Target, small ribosomal subunit protein uS8 from the Microgenomates group: MIHQASDLPIRLKNGYLAKKPMIVVAHSKGTVSILELLKENRYISEFEIVEENNKKAITVTLLYTDKKPAITNVKIISKPGRRIYNPVKKLQPVLGGMGMALISTPQGIVTDTKAREVGIGGEVLFYIW

Starting binder, a 63-residue minibinder: QRDEEDARLTRRLLRRYARRLKTFSPLAIYKIVLLAFPFGSEDGGSDEVIERYFERFIERASQ

This is the structural model for those sequences.
């Protein structure tokens, strides 16, 4: 099943482990928001929304530097029944700040750096490094 | 089993459309294959539907 509700970070991890040049993921506004942040922070090279027959999917071009994948691992935090309100401060960076967390807030999906800058809390979706 | 069927269909499609695919980079061909299966699967997933999307994505890449 190609468009099941699977986690974007898991597809990214599996794509990088398999050394794929590109993967496909299901389209949603949330997924696009996350992909924009990943591109900005150089965890992926590019993404493109493809629409055909009133259906959408997203191709994601993976980023390798000297054959090293841009994403080493992911850690899924958000699960059914668990919410983390403020403070973002209690969320420990996995590698002393070398990765990033994706956080769902009332103002949209942001990185842990942005959440700390503006002082807004939210639900931690996943860590990536 | 499904993965083997997909691989078999992929090989058949690449051979059938080889002349049209000759001008595409390997990444472009990979992308056409990558897209044909999920779009075809949402439309019923038969080999014929997947081939239709395969041909459509070749056409899009040609423009």
């Amino acid at each position: 099943m190609i468009h099941q509700a699977s986690d974007l970070p898991i597809r990214l991890k599996n794509g990088y482990l398999a050394k794929k040049p590109m993967i496909v993921v299901a389209h949603s506004k949330g997924t696009v928001s996350i992909l924009e942040l990943l591109k900005e922070n150089r965890y992926i090279s590019e993404f493109e929304i493809v629409e055909e027959n009133n259906k959408k999917a997203i191709t994601v071009t993976l980023l390798y530097t000297d054959k090293k994948p841009a994403i080493t691992n992911v850690k899924i935090i958000s699960k059914p029944g668990r919410r983390i309100y403020n403070p973002v401060k209690k969320l420990q960076p996995v590698l002393g700040g070398m990765g990033m967390a994706l956080i769902s807030t009332p103002q949209g999906i942001v990185t842990d750096t942005k959440a700390r800058e503006v002082g807004i809390g939210g639900e931690v979706l996943f860590y990536i490094w | 089993q499904r993965d083997e069927e997909d691989a078999r269909l992929t090989r058949r499609l690449l051979r059938r459309y080889a002349r049209r695919l000759k001008t595409f980079s390997p990444l472009a061909i990979y992308k056409i294959v990558l897209l044909a299966f999920p779009f075809g699967s949402e439309d019923g997933g038969s080999d014929e539907v997947i081939e239709r999307y395969f041909e459509r994505f070749i056409e899009r890449a040609s423009q």

The site is a patch of target strands and adjoining loops. Target P21, M22, I23, V24, V50, A57 and T59 offer a largely nonpolar surface, alongside the polar E48, E51, E52, N53 and K55. Binder helix 2 lies across this patch, while helix 3 meets the stretch from target E51 to N53. All structures and binding effects described here come from computed models of the complex, not from measurement. Each variant is compared with the parent sequence, meaning the best design up to that point.

The first replacement is L34Y, in helix 2, where the leucine rests against target M22, I23 and V24. If it is applied to the binder, binding is predicted to drop sharply. The tyrosine only grazes target K20 and V24, which suggests that its long, polar-tipped ring cannot settle where the leucine fits.

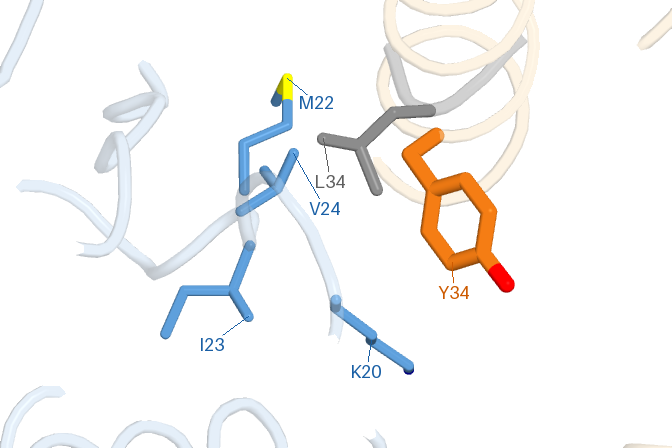
Binder L34Y beside target K20, M22, I23 and V24, with the old side chain in gray, the new one in orange and target residues in blue. The close-ups each come from a single predicted structure, whose polar contacts are dashed; only those that persist from model to model count as bonds in the text.

Y30F removes the hydroxyl from a helix 2 tyrosine that lies against target P21 and M22 and hydrogen-bonds to the M22 backbone. Following this replacement, the binder is expected to bind far more weakly. The ring keeps both neighbors but loses the hydrogen bond, while binder P38 trades target V24 for M1 and binder E42 picks up target I2. The hydroxyl may help to position the helix in this parent sequence.

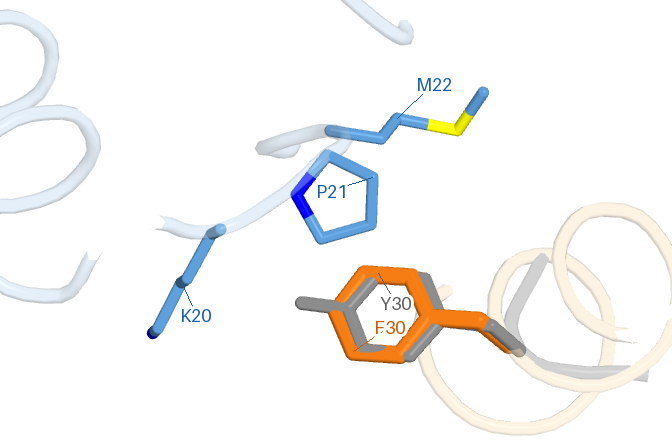
Binder Y30F with target K20, P21 and M22.

Y30Q exchanges the same ring and its backbone-bonding hydroxyl for a flexible amide. If the binder takes it on, its predicted engagement with the target is impaired. Glutamine reaches only target P21, and binder L34 loses target I23, although binder K31 gains target T59. A polar group alone seems not to stand in for tyrosine, but the contacts do not explain why glutamine costs less than phenylalanine.

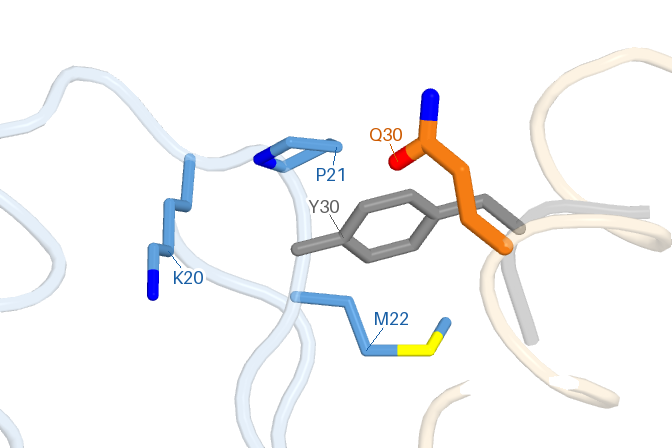
Binder Y30Q with target K20, P21 and M22.

The next variant combines P38Q and R60K. The proline, in helix 2, touches target V24, and the arginine, in helix 3, bonds to the backbone of target E51 and forms a salt bridge with E52. The variant's computed affinity, set against the parent sequence, comes out ahead, and both replacements are carried forward. Each new residue keeps its predecessor's partners, while binder E42 eases off target K55. Removing a proline may steady helix 2, but the contacts offer no clear cause, and neither replacement can be credited alone.

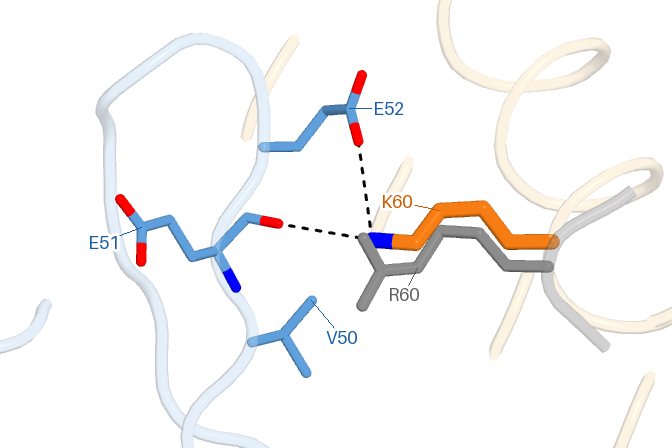
Binder R60K with target V50, E51 and E52.

S62L changes a helix 3 serine that has no lasting contact with the target. Of the parent sequence and this variant, neither is predicted to be the better binder, so serine stays. The leucine also finds no stable partner, which probably explains the tie.

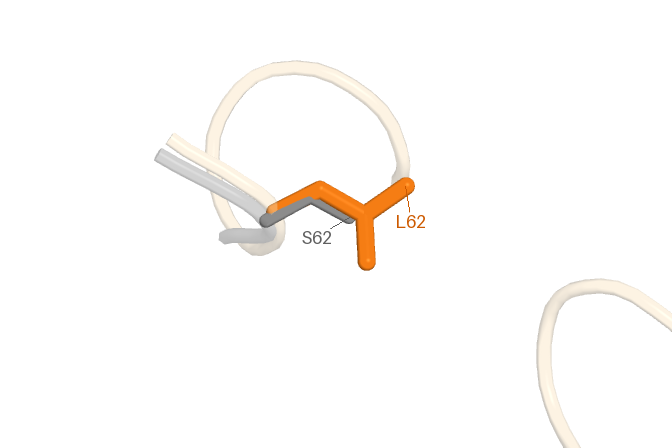
Binder S62L, with no target residue near enough to draw.

F39M alters a helix 2 ring that sits among target V50, E52, K55, K56 and A57. With this replacement, binding is expected to go down. Methionine keeps most of these neighbors but misses V50, and the salt bridge from binder D43 to target K55 disappears. New contacts from binder L27 to target M22 and binder L35 to target V24 do not compensate. A broad ring probably spans this surface better than a slender chain.

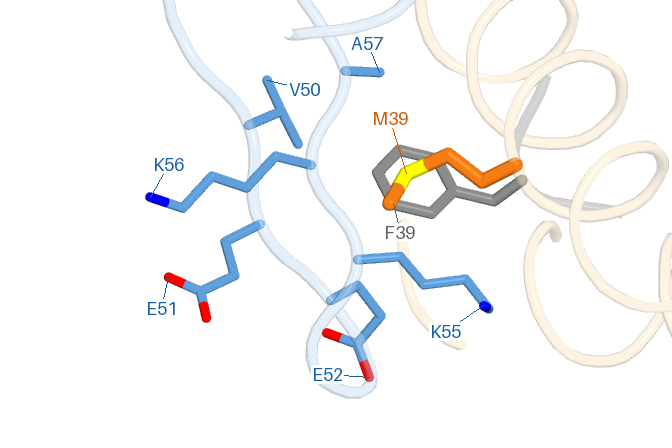
Binder F39M with target V50, E51, E52, K55, K56 and A57.

Y30L and F39Y come together, changing the tyrosine beside target P21 and M22 and the phenylalanine among target V50, E52, K55, K56 and A57. Following these replacements, the binder is modelled as binding much more weakly. It cannot be placed reliably on the target, so there are no new contacts to interpret. Losing Y30 is a plausible cause given the earlier variants, but the effect of F39Y cannot be separated from it.

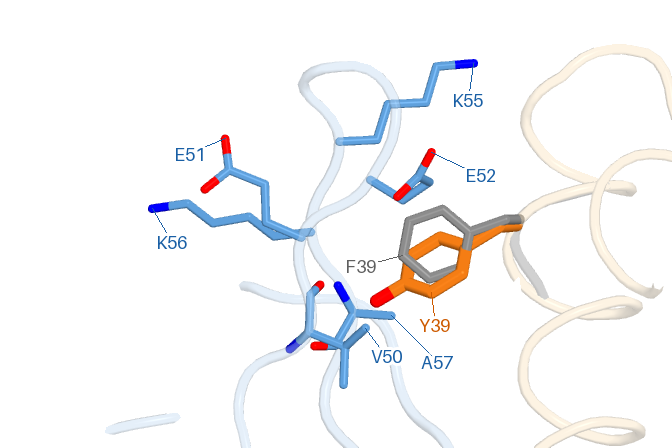
Binder F39Y, with the variant overlaid on the earlier design's pose, near target V50, E52, K55, K56 and A57.

Q1N shortens the binder's first residue, which lies in a loop and makes no persistent target contact. If the binder takes it on, predicted engagement is roughly preserved, and the parent sequence is retained. Asparagine likewise stays out of the interface, so it presumably has little to influence.

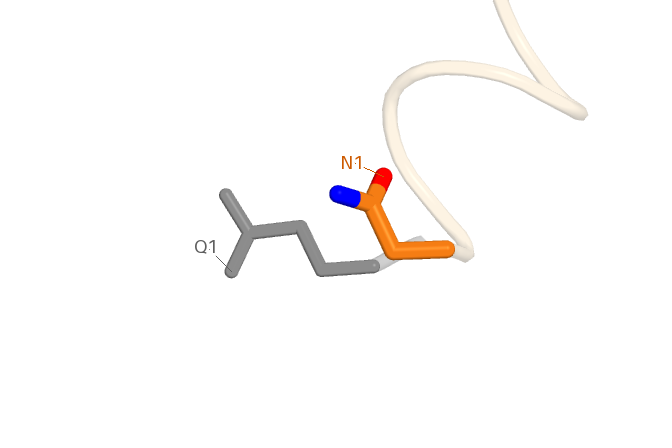
Binder Q1N, with no target residue within drawing range.

F57Y adds a hydroxyl to a helix 3 ring that leans on target V50 and E52. This variant's modelled affinity comes out behind that of the parent sequence. Tyrosine hydrogen-bonds to E52 but gives up the ring's packing. Also lost are the binder's D43 salt bridge to target K55, its Y53 packing against target N53 and its K60 bond to the target E51 backbone. Accommodating the hydroxyl appears to disturb this whole edge of the interface.

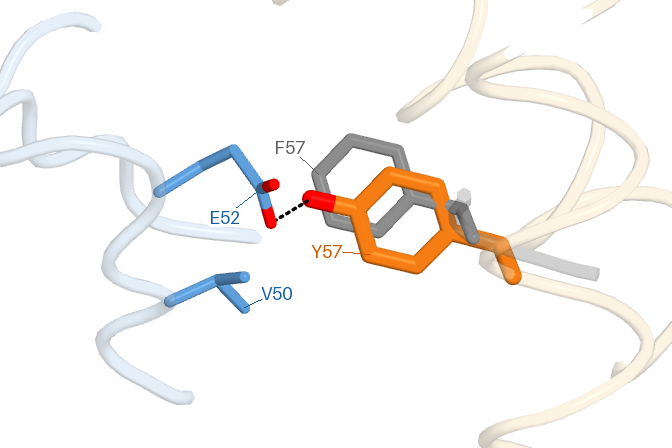
Binder F57Y with target V50 and E52.

E42L replaces a helix 2 glutamate that now only brushes target K55. Of the two sequences, the better predicted binder is the variant, which becomes the parent sequence. Leucine settles against K55. Lysine carries a long hydrocarbon stem beneath its charge, and covering that stem is probably worth more here than a loosely placed opposite charge.

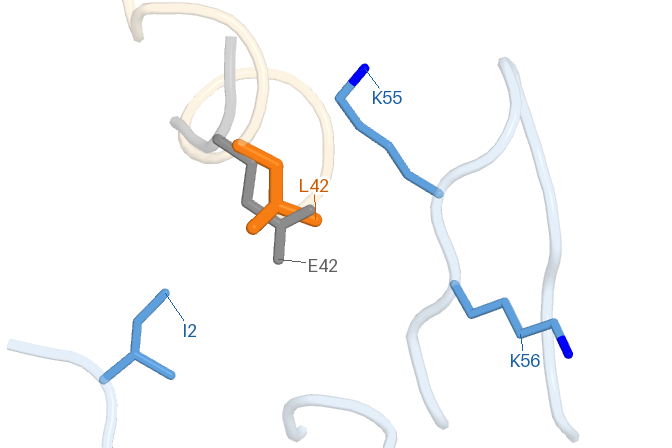
Binder E42L with target I2, K55 and K56.

Q38Y puts a ring where the helix 2 glutamine meets target V24. If it is applied, computed binding goes up, and the replacement is kept. Tyrosine covers target A57 as well as V24, and binder L27 gains target M22. The wider nonpolar coverage seems to outweigh lost packing between binder D43 and target K55 and between binder Y53 and target N53. Binder Y30 also loses its bond to the target M22 backbone, so that bond is apparently dispensable in this setting.

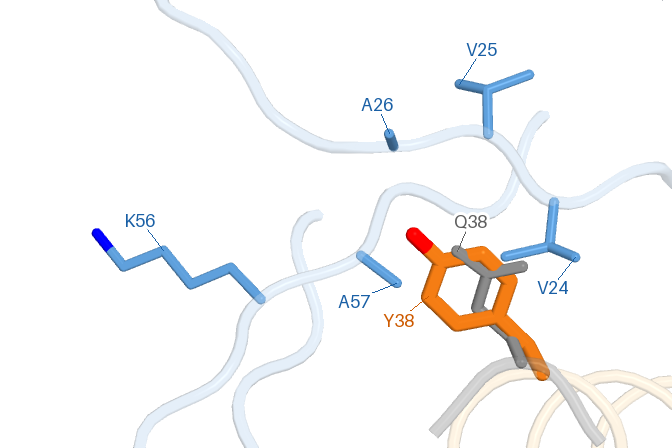
Binder Q38Y with target V24, V25, A26, K56 and A57.

L35Y enlarges a helix 2 leucine that lies against target V50 and T59. Following this replacement, the binder is predicted to hold the target far more weakly. Tyrosine keeps V50 and hydrogen-bonds to target E48 and T59, but neighboring binder L34 loses target V24. The extra bulk may lift the helix, and the new bonds may gain little over those the same groups make with water.

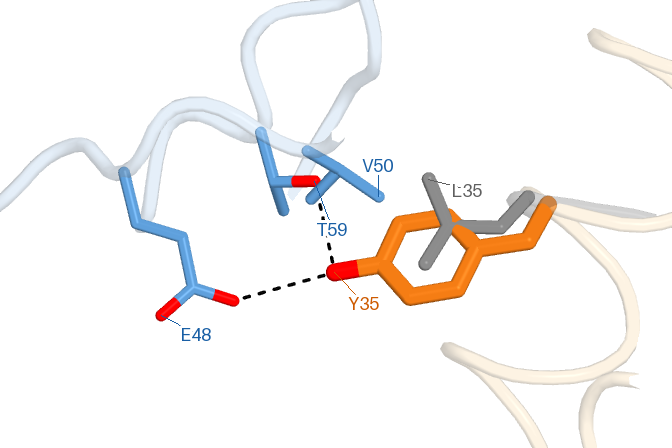
Binder L35Y with target E48, V50 and T59.

Y38L and F57W together shrink the helix 2 residue over target V24 and A57 and enlarge the helix 3 ring beside target V50 and E52. If the binder takes on both, engagement is expected to be severely impaired. Both new side chains merely skim those partners. Binder F39 loses target A57, and the bonds from binder D43 to target K55 and binder K60 to target E51 vanish. Leucine may be too short and tryptophan too bulky, though their separate shares are unknown.

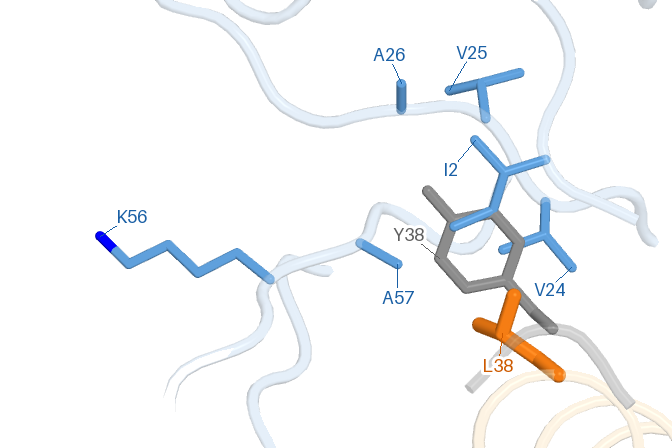
Binder Y38L with target I2, V24, V25, A26, K56 and A57.

F39W widens the helix 2 ring that now contacts target V50, E52, K55 and A57. Its predicted affinity, set against the parent sequence, comes out about even, and phenylalanine stays. Tryptophan keeps those partners, adds target K56 and hydrogen-bonds to the E52 backbone, but binder L42 and D43 lose their packing and salt bridge with K55. The gains and losses plausibly cancel.

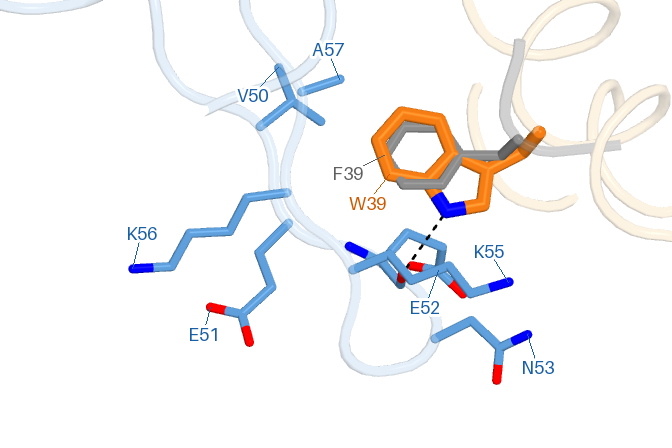
Binder F39W with target V50, E52, N53, K55, K56 and A57.

L34F places a purely nonpolar ring where the helix 2 leucine meets target M22, I23 and V24. Of the two sequences, the better binder in the models is the parent, by a wide margin. Like tyrosine before it, phenylalanine makes only glancing contact with target K20 and V24. Binder L35 gains target V24, and binder L27 loses target M22. Since both rings fare badly, shape is a likelier problem than polarity.

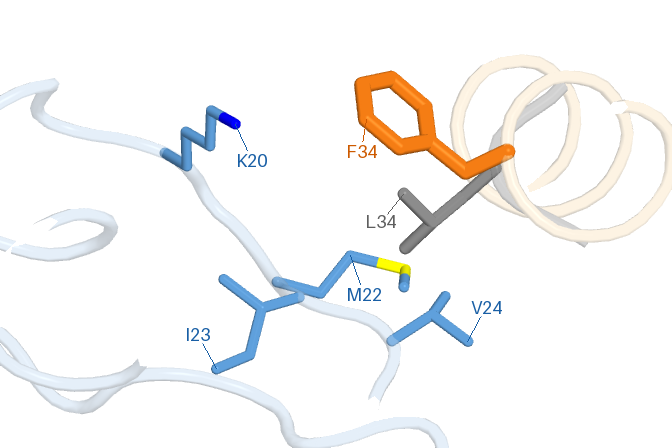
Binder L34F with target K20, M22, I23 and V24.

K31Y changes a helix 2 lysine that runs along target M22 and forms a salt bridge with E48. With this replacement, predicted binding goes down. Tyrosine keeps M22, adds target T59 and hydrogen-bonds to E48. Binder Y30 regains its bond to the target M22 backbone, while binder L27 loses that residue. A neutral hydrogen bond is probably a poor substitute for the charge pair.

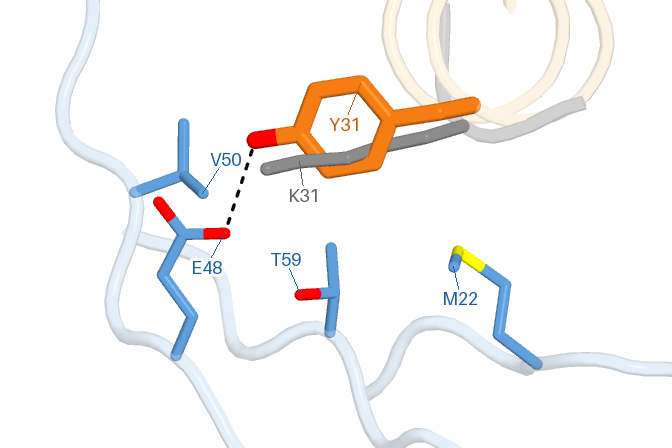
Binder K31Y with target M22, E48, V50 and T59.

The best design overall carries P38Y, E42L and R60K and is predicted to bind far better than the start, with a confidently modelled interface: QRDEEDARLTRRLLRRYARRLKTFSPLAIYKIVLLAFYFGSLDGGSDEVIERYFERFIEKASQ

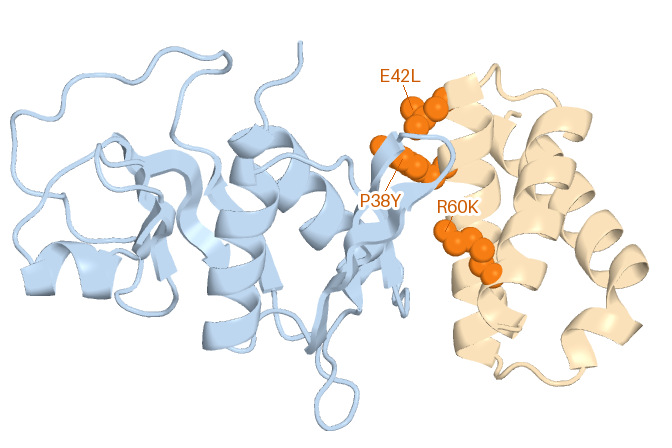
The final complex, with the target in pale blue, the binder in pale orange and side chains that differ from the start as orange spheres.

The predictions favor a binder whose helix 2 fits closely over the target's nonpolar strands. Binder positions 34 and 35 suit leucine, facing target M22 to V24 and target V50 and T59 respectively, and every aromatic replacement tried there is very costly. Rings belong instead at binder position 30, where tyrosine is preferred, at 38, where tyrosine spans target V24 and A57, and at 39, where phenylalanine or tryptophan reaches target V50. On helix 3, position 57 does best with plain phenylalanine.

Around this core, the models favor lysine at binder position 31 opposite target E48 and leucine at 42 against target K55. Binder D43, Y53, R56 and K60 supply polar contacts to target E51, E52, N53 and K55, though their individual worth is untested. The replacements near the binder's ends make little predicted difference. The main things to avoid are extra bulk at the well-fitted leucines and new hydrogen bonds bought at the expense of existing packing or a salt bridge.